# Changing an antibody Fv against a DUF2489 protein

The target is a DUF2489 domain-containing protein from Burkholderiales: MKKHTTHWEYVRSVRQQVVSTAQAMLDGRLSFLIGSRQLAGLRHETDITDDDADFLIFVAIDSETDAFPLGSVREHWDQRALAKLEPKIKEAEFWASTVGADACRSLIARFAE

The starting Fv, with its heavy (H:) and light (L:) chains each numbered sequentially: VH: QVQLVQSGAEVKKPGSSVKVSCKASGGDPKYVTISWVRQAPGQGLEWMGWIIIYLGIKNYAQKFQGRVIITADESSNTAYMELNSLKSEDTAVYYCAKNNQDFLSRRGSGHDYPGEIWGQGTMVTVSS VL: DIVLTQTPLSLPVSLGDQASISCRSSQSLLLFDGRNNLHWYLQKPGQSPKLLIYKSSNKASGVPDRFSGSGSGTDFTLKISRVEAEDLGVYFCSQTFSLSKYTFGAGTKLELK

Predicted structure:
Amino acid sequence: MKKHTTHWEYVRSVRQQVVSTAQAMLDGRLSFLIGSRQLAGLRHETDITDDDADFLIFVAIDSETDAFPLGSVREHWDQRALAKLEPKIKEAEFWASTVGADACRSLIARFAE
Amino acid sequence: QVQLVQSGAEVKKPGSSVKVSCKASGGDPKYVTISWVRQAPGQGLEWMGWIIIYLGIKNYAQKFQGRVIITADESSNTAYMELNSLKSEDTAVYYCAKNNQDFLSRRGSGHDYPGEIWGQGTMVTVSS
Amino acid sequence: DIVLTQTPLSLPVSLGDQASISCRSSQSLLLFDGRNNLHWYLQKPGQSPKLLIYKSSNKASGVPDRFSGSGSGTDFTLKISRVEAEDLGVYFCSQTFSLSKYTFGAGTKLELK
């Protein structure tokens, strides 16, 4: 079905989604683990090179943390097992914020229009 | 096929530091992750940390946090491990190992593990 | 930390014997997608470790068919159907469940009687 959105209008909307996601991560409103998965998933939709260093940081965070149950997947886990993982998830969250914060700021600056 | 070549053996005094290098070459080494693992004589293997050379992203084992510094030189595809405040119990062979997958495979690296390819090891002896 | 307990620590064999090495994890290594983050390495004297089995049951490239891995959750086994002289050395299990905490078992020395 033809939409009222051009390719460029779509790209701009995805870039704004990247900005709002990155800002939410920096503000503590969105988990760095969840946010990194979202940013990695948007990488190819922003009309940039495949090896963009800012997005590759979130690809790396996602890759190193994709074993952790996040969001709705947690509903399918035994709660004792999940409780044993929580300290490790918190450790990963801190690590992710440490390595990803500058890339968040960079993407916000690059896509602010 | 990636190859890992480490710097030569070192003898150090207690309280000093050591810096071991690991050069990745051959294949496509740009996106490799390098892990550092040590083995004291007659003992098992102990993971120290890892680095993604291209991005400089790293993580340390909690045991070594504050004593180990892992760095990289992207231009030469070389990773470094520096261990400070050496003690006799730090006498070990120090290995670098390439993790199984590069980080670009979002779903294919659902976890990573050292040891697809290992360096030859660097003996570090700490003695007074 | 996830503790891996290997048994036996020493396994004397004759060439041609079947050998079986156990690795027990202090926590489940089962991912929500059914994979297990448990791996097996062989270290021959004076050599670097070599990967044999990844993710519980997958043979690494070039590993002979006499090697097999099995198990799930907390209990894992490496089997050698017919021990050859080149198989002698120390076998380690390893887990990569947590981002920042890769651990190894203490090793099982496979040696001639």

All structures and outcomes here are computed with a structural model, so they are plausible predictions that no measurement has verified.

1. Problem: H:W50 rests against target E64 and W95, while L:K101 grazes target E91. What do H:W50→E and L:K101→Y do together? Solution: The modelled interaction gets weaker, so the starting design remains the template for further changes. The pose shifts, H:E50 lies near target E64, and L:Y101 only brushes target K88. Trading aromatic packing for repulsion between acids is a likely cause.

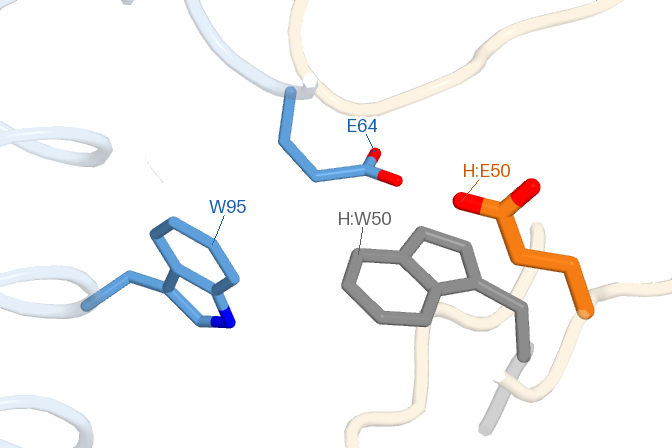
H:W50→E beside target E64 and W95, with the old side chain gray, the new one orange and target residues blue. The close-ups each come from a single predicted structure, whose polar contacts are dashed; some don't hold up in repeat predictions, and the text doesn't count them.

2. Problem: H:H111 lightly touches target D66, as L:K101 does target E91. How does a mutant with H:H111→S and L:K101→D fare? Solution: The predicted effect is positive, and it becomes the template. Neither new residue holds a steady contact, but L:S98 now meets target F68 and L:S100 hydrogen-bonds to target K88. The benefit may be indirect, through the seating of CDR-L3.

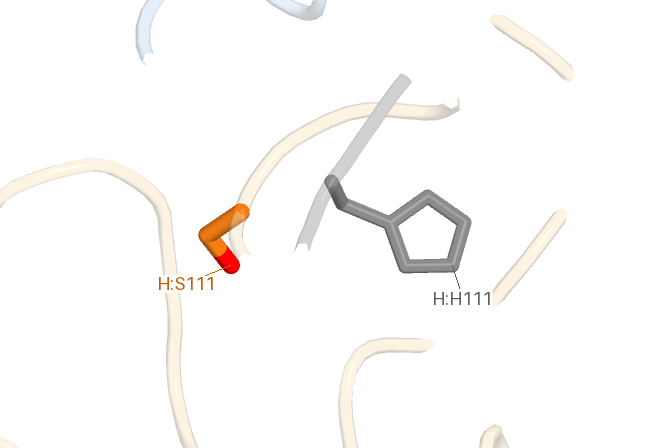
H:H111→S, with no target residue near enough to draw.

3. Problem: H:F103 lies against target L56 and A60, and L:S98 against target F68. What follows from H:F103→Y and L:S98→Y? Solution: The pair is predicted to boost binding and is kept. H:Y103 contacts target V59, A60 and S63 and hydrogen-bonds to E64, while L:Y98 spreads over target A67, F68, L85 and K88. Both the added bond and the broader aromatic surface could contribute.

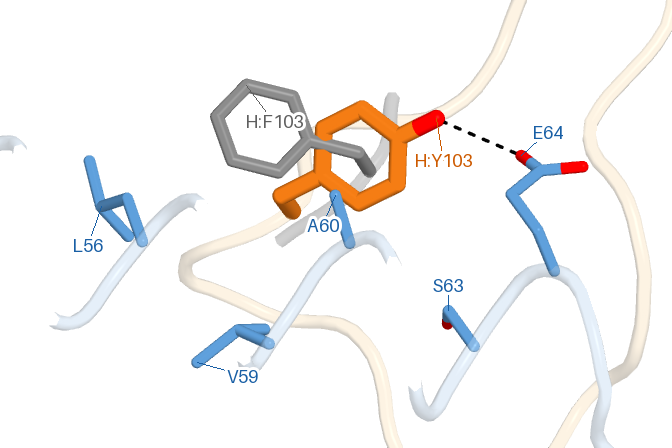
H:F103→Y among target L56, V59, A60, S63 and E64.

4. Problem: Target E64 shares a backbone hydrogen bond with H:D112 and another hydrogen bond with L:Y102. What happens with H:D112→R and L:Y102→D? Solution: The modelled interaction weakens, and the template stands. H:R112 forms a salt bridge with target E64, but L:D102 loses contact and H:S111 also loses its bond to that glutamate. One new charge pair apparently cannot replace this network.

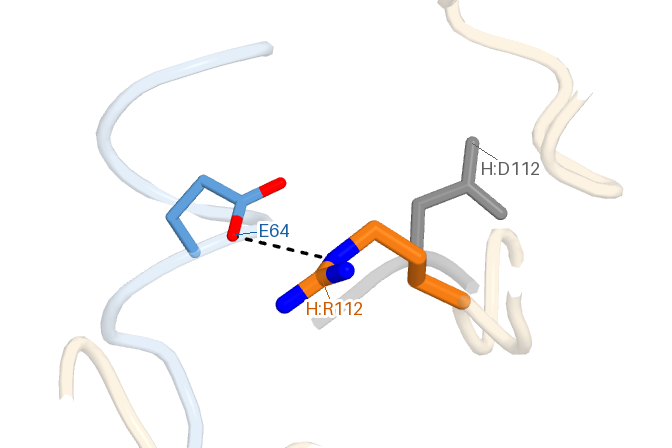
H:D112→R next to target E64.

5. Problem: H:L104 skims target R43, D50, D51 and L56, while L:L99 sits against target A92 and W95. What comes of H:L104→Y with L:L99→A? Solution: The predicted effect is strongly negative, and both are dropped. H:Y104 finds no lasting partner, and L:A99 meets target E64 instead. Alanine is probably too short for the leucine's hydrophobic patch, although the tyrosine may share the blame.

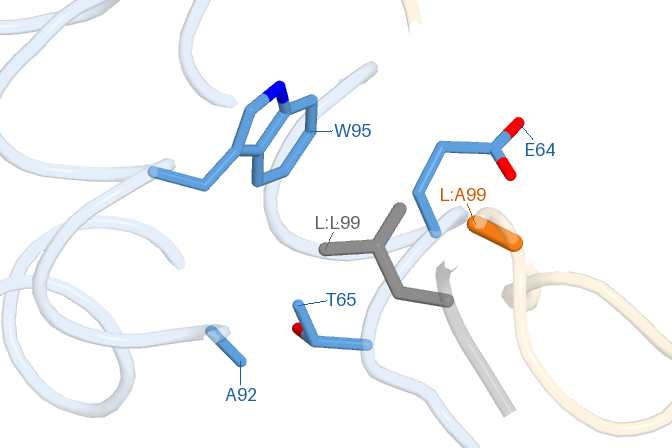
L:L99→A with target E64, T65, A92 and W95.

6. Problem: In CDR-H2, H:L55 covers target A53, L56 and I57, and H:N59 leans on target W95. How do H:L55→I and H:N59→D affect the design? Solution: They are predicted to diminish binding and are discarded. H:I55 keeps the same partners, whereas H:D59 leaves target W95. A charged group may suit that ring poorly, though the isoleucine's different shape could also matter.

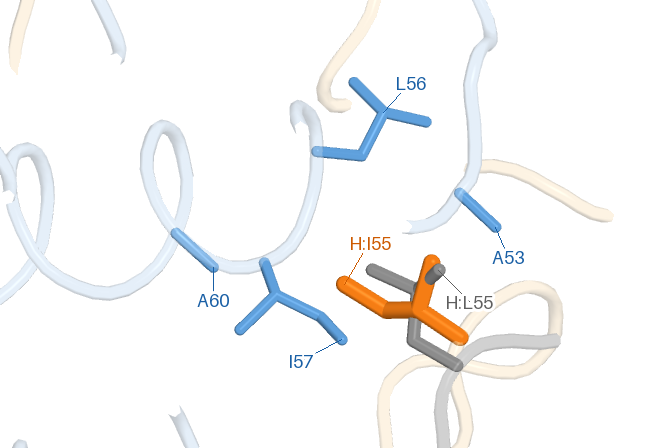
H:L55→I facing target A53, L56, I57 and A60.

7. Problem: In CDR-L3, L:F97 contacts target A67, and L:L99 target A92 and W95. What results from L:F97→N and L:L99→S? Solution: The modelled interaction gets weaker, leaving the template as it is. L:N97 merely grazes target A67, and L:S99 target E64. Smaller polar side chains seem unable to replace the nonpolar packing, even with new hydrogen bonds elsewhere.

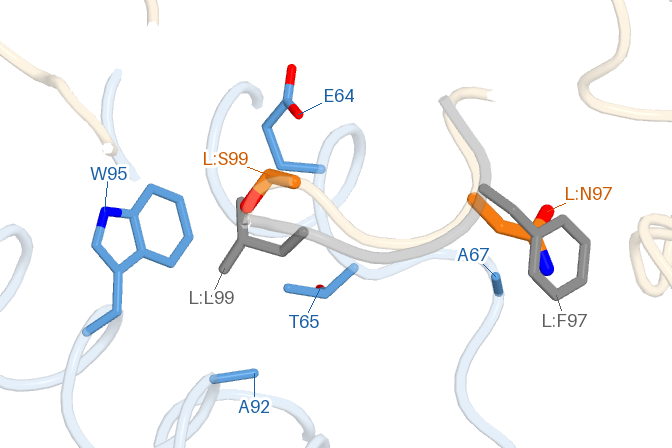
L:F97→N and L:L99→S with target E64, T65, A67, A92 and W95.

8. Problem: In the current template, L:D101 makes a salt bridge with target K88. What does L:D101→W do alone? Solution: It is predicted to diminish binding sharply, so the aspartate stays. The tryptophan scarcely reaches target E91, and the bonds from H:S111 and H:D112 to target E64 disappear. Replacing the lysine's charge partner with a bulky neutral ring is the likely cost.

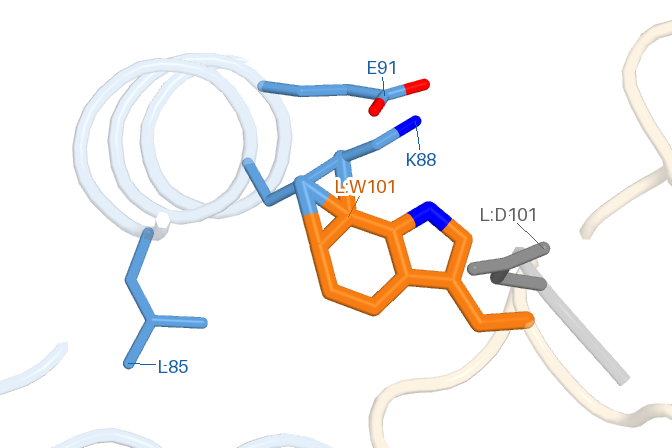
L:D101→W near target L85, K88 and E91.

9. Problem: L:T96, in CDR-L3, has no steady contact with the target. What is the effect of L:T96→D? Solution: The modelled interaction gets stronger, and this mutant becomes the template. L:D96 also stays clear of the target. Elsewhere, H:Y103 gains a backbone hydrogen bond to target R43 and H:R106 meets target H44, while some bonds to target E64 vanish. These contacts do not clearly explain the gain.

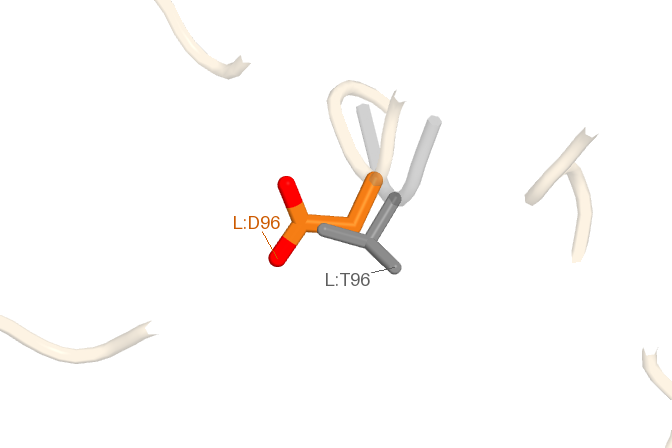
L:T96→D, with no target residue within drawing range.

10. Problem: H:W50 touches target E64 and W95, H:L55 target L56 and I57, and H:I57 target I57, W95 and V99. How do H:W50→R, H:L55→I and H:I57→L fare? Solution: Their predicted effect is large and negative, and none is kept. H:R50 forms a salt bridge with target E64 but leaves W95, H:I55 retains its partners, and H:L57 loses target I57. Lost hydrophobic packing plausibly outweighs the new attraction.

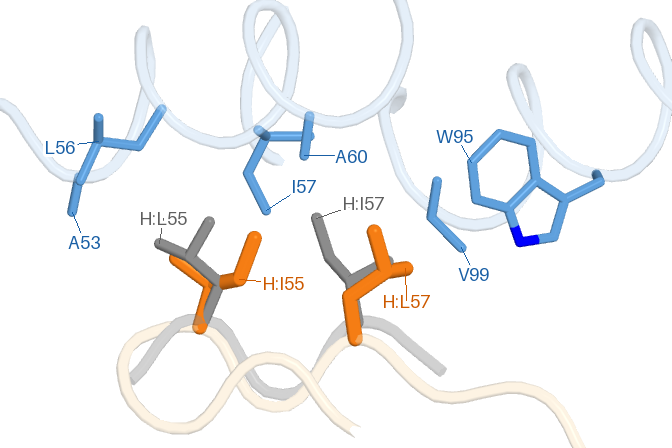
H:I57→L and H:L55→I with target A53, L56, I57, A60, W95 and V99.

11. Problem: H:K58 has a backbone hydrogen bond to target W95, while H:D102 and H:R107 in CDR-H3 lack steady contacts. What do H:K58→T, H:D102→R and H:R107→I bring? Solution: Together they are predicted to boost binding, and all enter the template. H:T58 keeps the backbone bond, H:R102 lies along target S63 and E64 and forms a salt bridge with D66, and H:I107 meets target L56. Two idle positions now appear to match their surroundings, one acidic and one hydrophobic, though no change is tested alone.

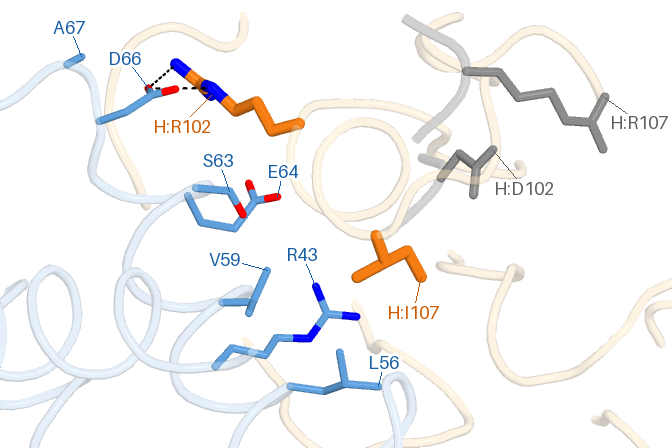
H:D102→R and H:R107→I near target L56, S63, E64 and D66, with the old binder laid onto the new pose.

12. Problem: H:N59 contacts target W95, L:F97 contacts target A67, and H:R106 lies over target V59 and S63 while pairing with D62 and D66. What about H:N59→Q, H:R106→K and L:F97→Y? Solution: The modelled interaction weakens, so the template is retained. L:Y97 still meets target A67, but H:Q59 only brushes target W95, and H:K106 keeps just target D62 and S63. Lysine probably cannot span both acids as arginine's broad guanidinium group does.

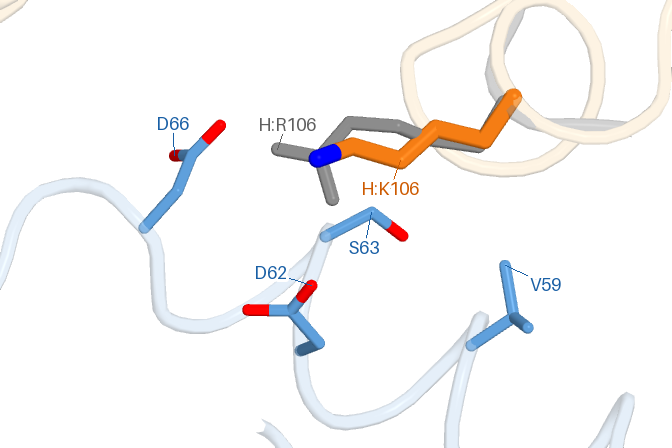
H:R106→K beside target V59, D62, S63 and D66.

13. Problem: H:Q101 grazes target E64, and L:L99 rests on target A92 and W95. What follows from H:Q101→P and L:L99→I? Solution: The predicted effect is roughly neutral, and the template stays. H:P101 makes no steady contact, while L:I99 keeps both partners and adds target E64. H:R102 loses its salt bridge to target D66, which the added packing may offset.

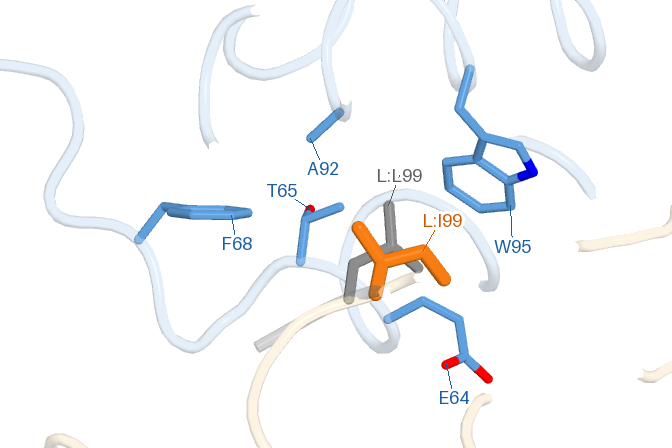
L:L99→I in the double mutant, with target E64, T65, F68, A92 and W95.

14. Problem: What does L:L99→I do by itself, again replacing the leucine on target A92 and W95? Solution: The modelled interaction is about as strong as before, and the leucine remains. L:I99 holds target W95 and exchanges A92 for T65 and F68. A hydrophobic side chain of this size seems to suffice, whichever way it branches.

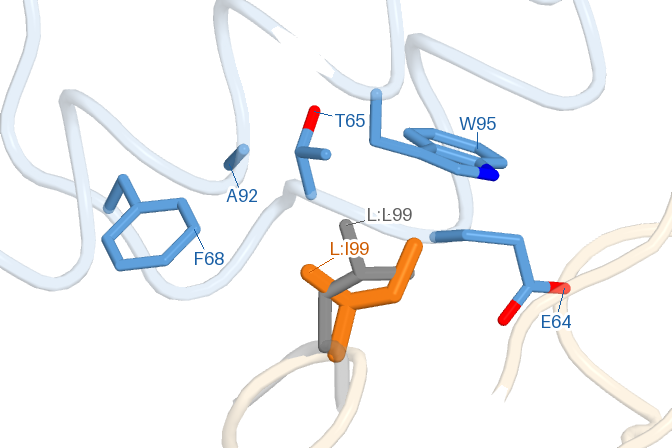
L:L99→I alone, with target E64, T65, F68, A92 and W95.

15. Problem: L:F32, in CDR-L1, nestles against target A67, F68, P69 and W77. How does L:F32→S fare? Solution: Predicted binding hardly moves, and the change is not adopted. The serine gives up all those contacts, so they do not explain the result. This target loop patch may contribute less than its size suggests.

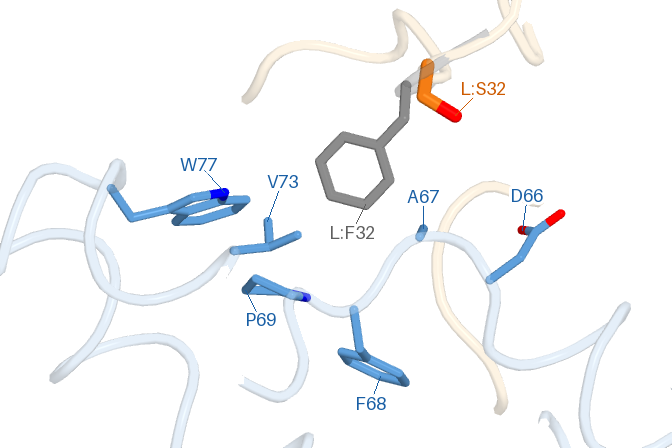
L:F32→S with target D66, A67, F68, P69, V73 and W77.

16. Problem: H:I57, in CDR-H2, sits against target V99. What happens with H:I57→G? Solution: The modelled interaction gets much weaker, and the isoleucine stays. Glycine hardly reaches target V99, H:K30 loses packing against target D51, and H:Y54 loses its hold on target D51 and L56. The isoleucine probably both fills space and steadies a loop that glycine leaves flexible.

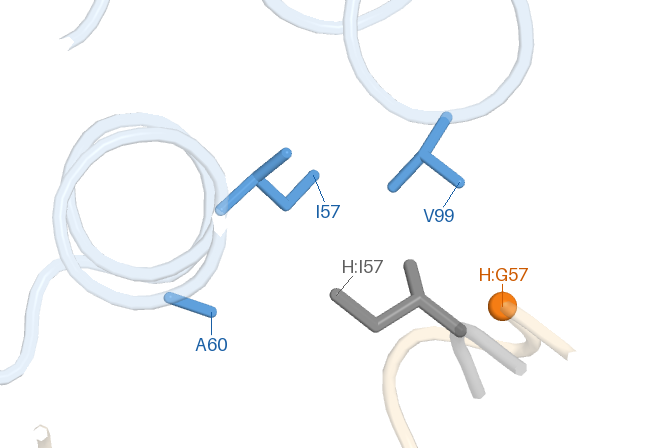
H:I57→G near target I57, A60 and V99.

The best design overall is mutant 11, whose modelled interaction is far stronger than the starting design's and whose interface is confidently predicted. It carries H:K58→T, H:D102→R, H:F103→Y, H:R107→I, H:H111→S, L:T96→D, L:S98→Y and L:K101→D.

Its sequence is: VH: QVQLVQSGAEVKKPGSSVKVSCKASGGDPKYVTISWVRQAPGQGLEWMGWIIIYLGITNYAQKFQGRVIITADESSNTAYMELNSLKSEDTAVYYCAKNNQRYLSRIGSGSDYPGEIWGQGTMVTVSS VL: DIVLTQTPLSLPVSLGDQASISCRSSQSLLLFDGRNNLHWYLQKPGQSPKLLIYKSSNKASGVPDRFSGSGSGTDFTLKISRVEAEDLGVYFCSQDFYLSDYTFGAGTKLELK

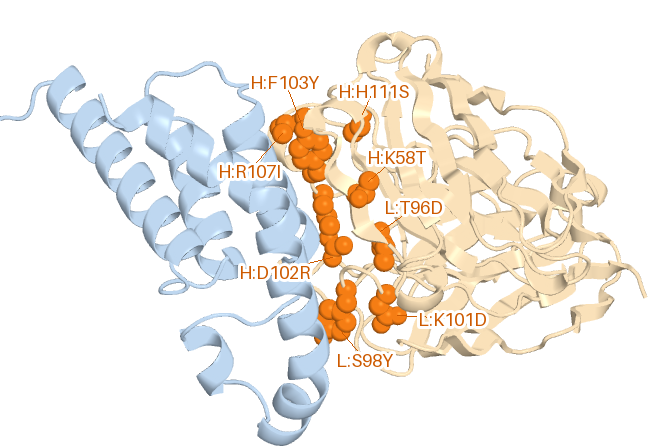
The final complex, with the target pale blue, the binder pale orange and side chains that differ from the start as orange spheres.

The predictions favor hydrophobic cover for the target's helices: an aromatic H:W50 on target W95, isoleucine at H:57 on target V99, aliphatic residues at H:55 and H:107 on target L56, and leucine or isoleucine at L:99. Tyrosines at H:103 and L:98, favored as a pair, extend the covered surface.

Around this packing, they favor complementary polar groups: arginines at H:102 and H:106 facing the acidic target stretch from D62 to D66, L:Y102 hydrogen-bonding to target E64, and aspartate at L:101 opposite target K88. Single changes give the clearest support to H:I57, L:D101 and L:D96, the last without any direct contact, whereas the ring of L:F32 appears dispensable.

The predictions argue against glycine at H:57 and tryptophan at L:101. Less certainly, because the changes come in combinations, they also disfavor charged residues at H:50, small ones at L:99, replacing H:N59 with aspartate or glutamine, and giving up existing packing or hydrogen bonds for a salt bridge to target E64.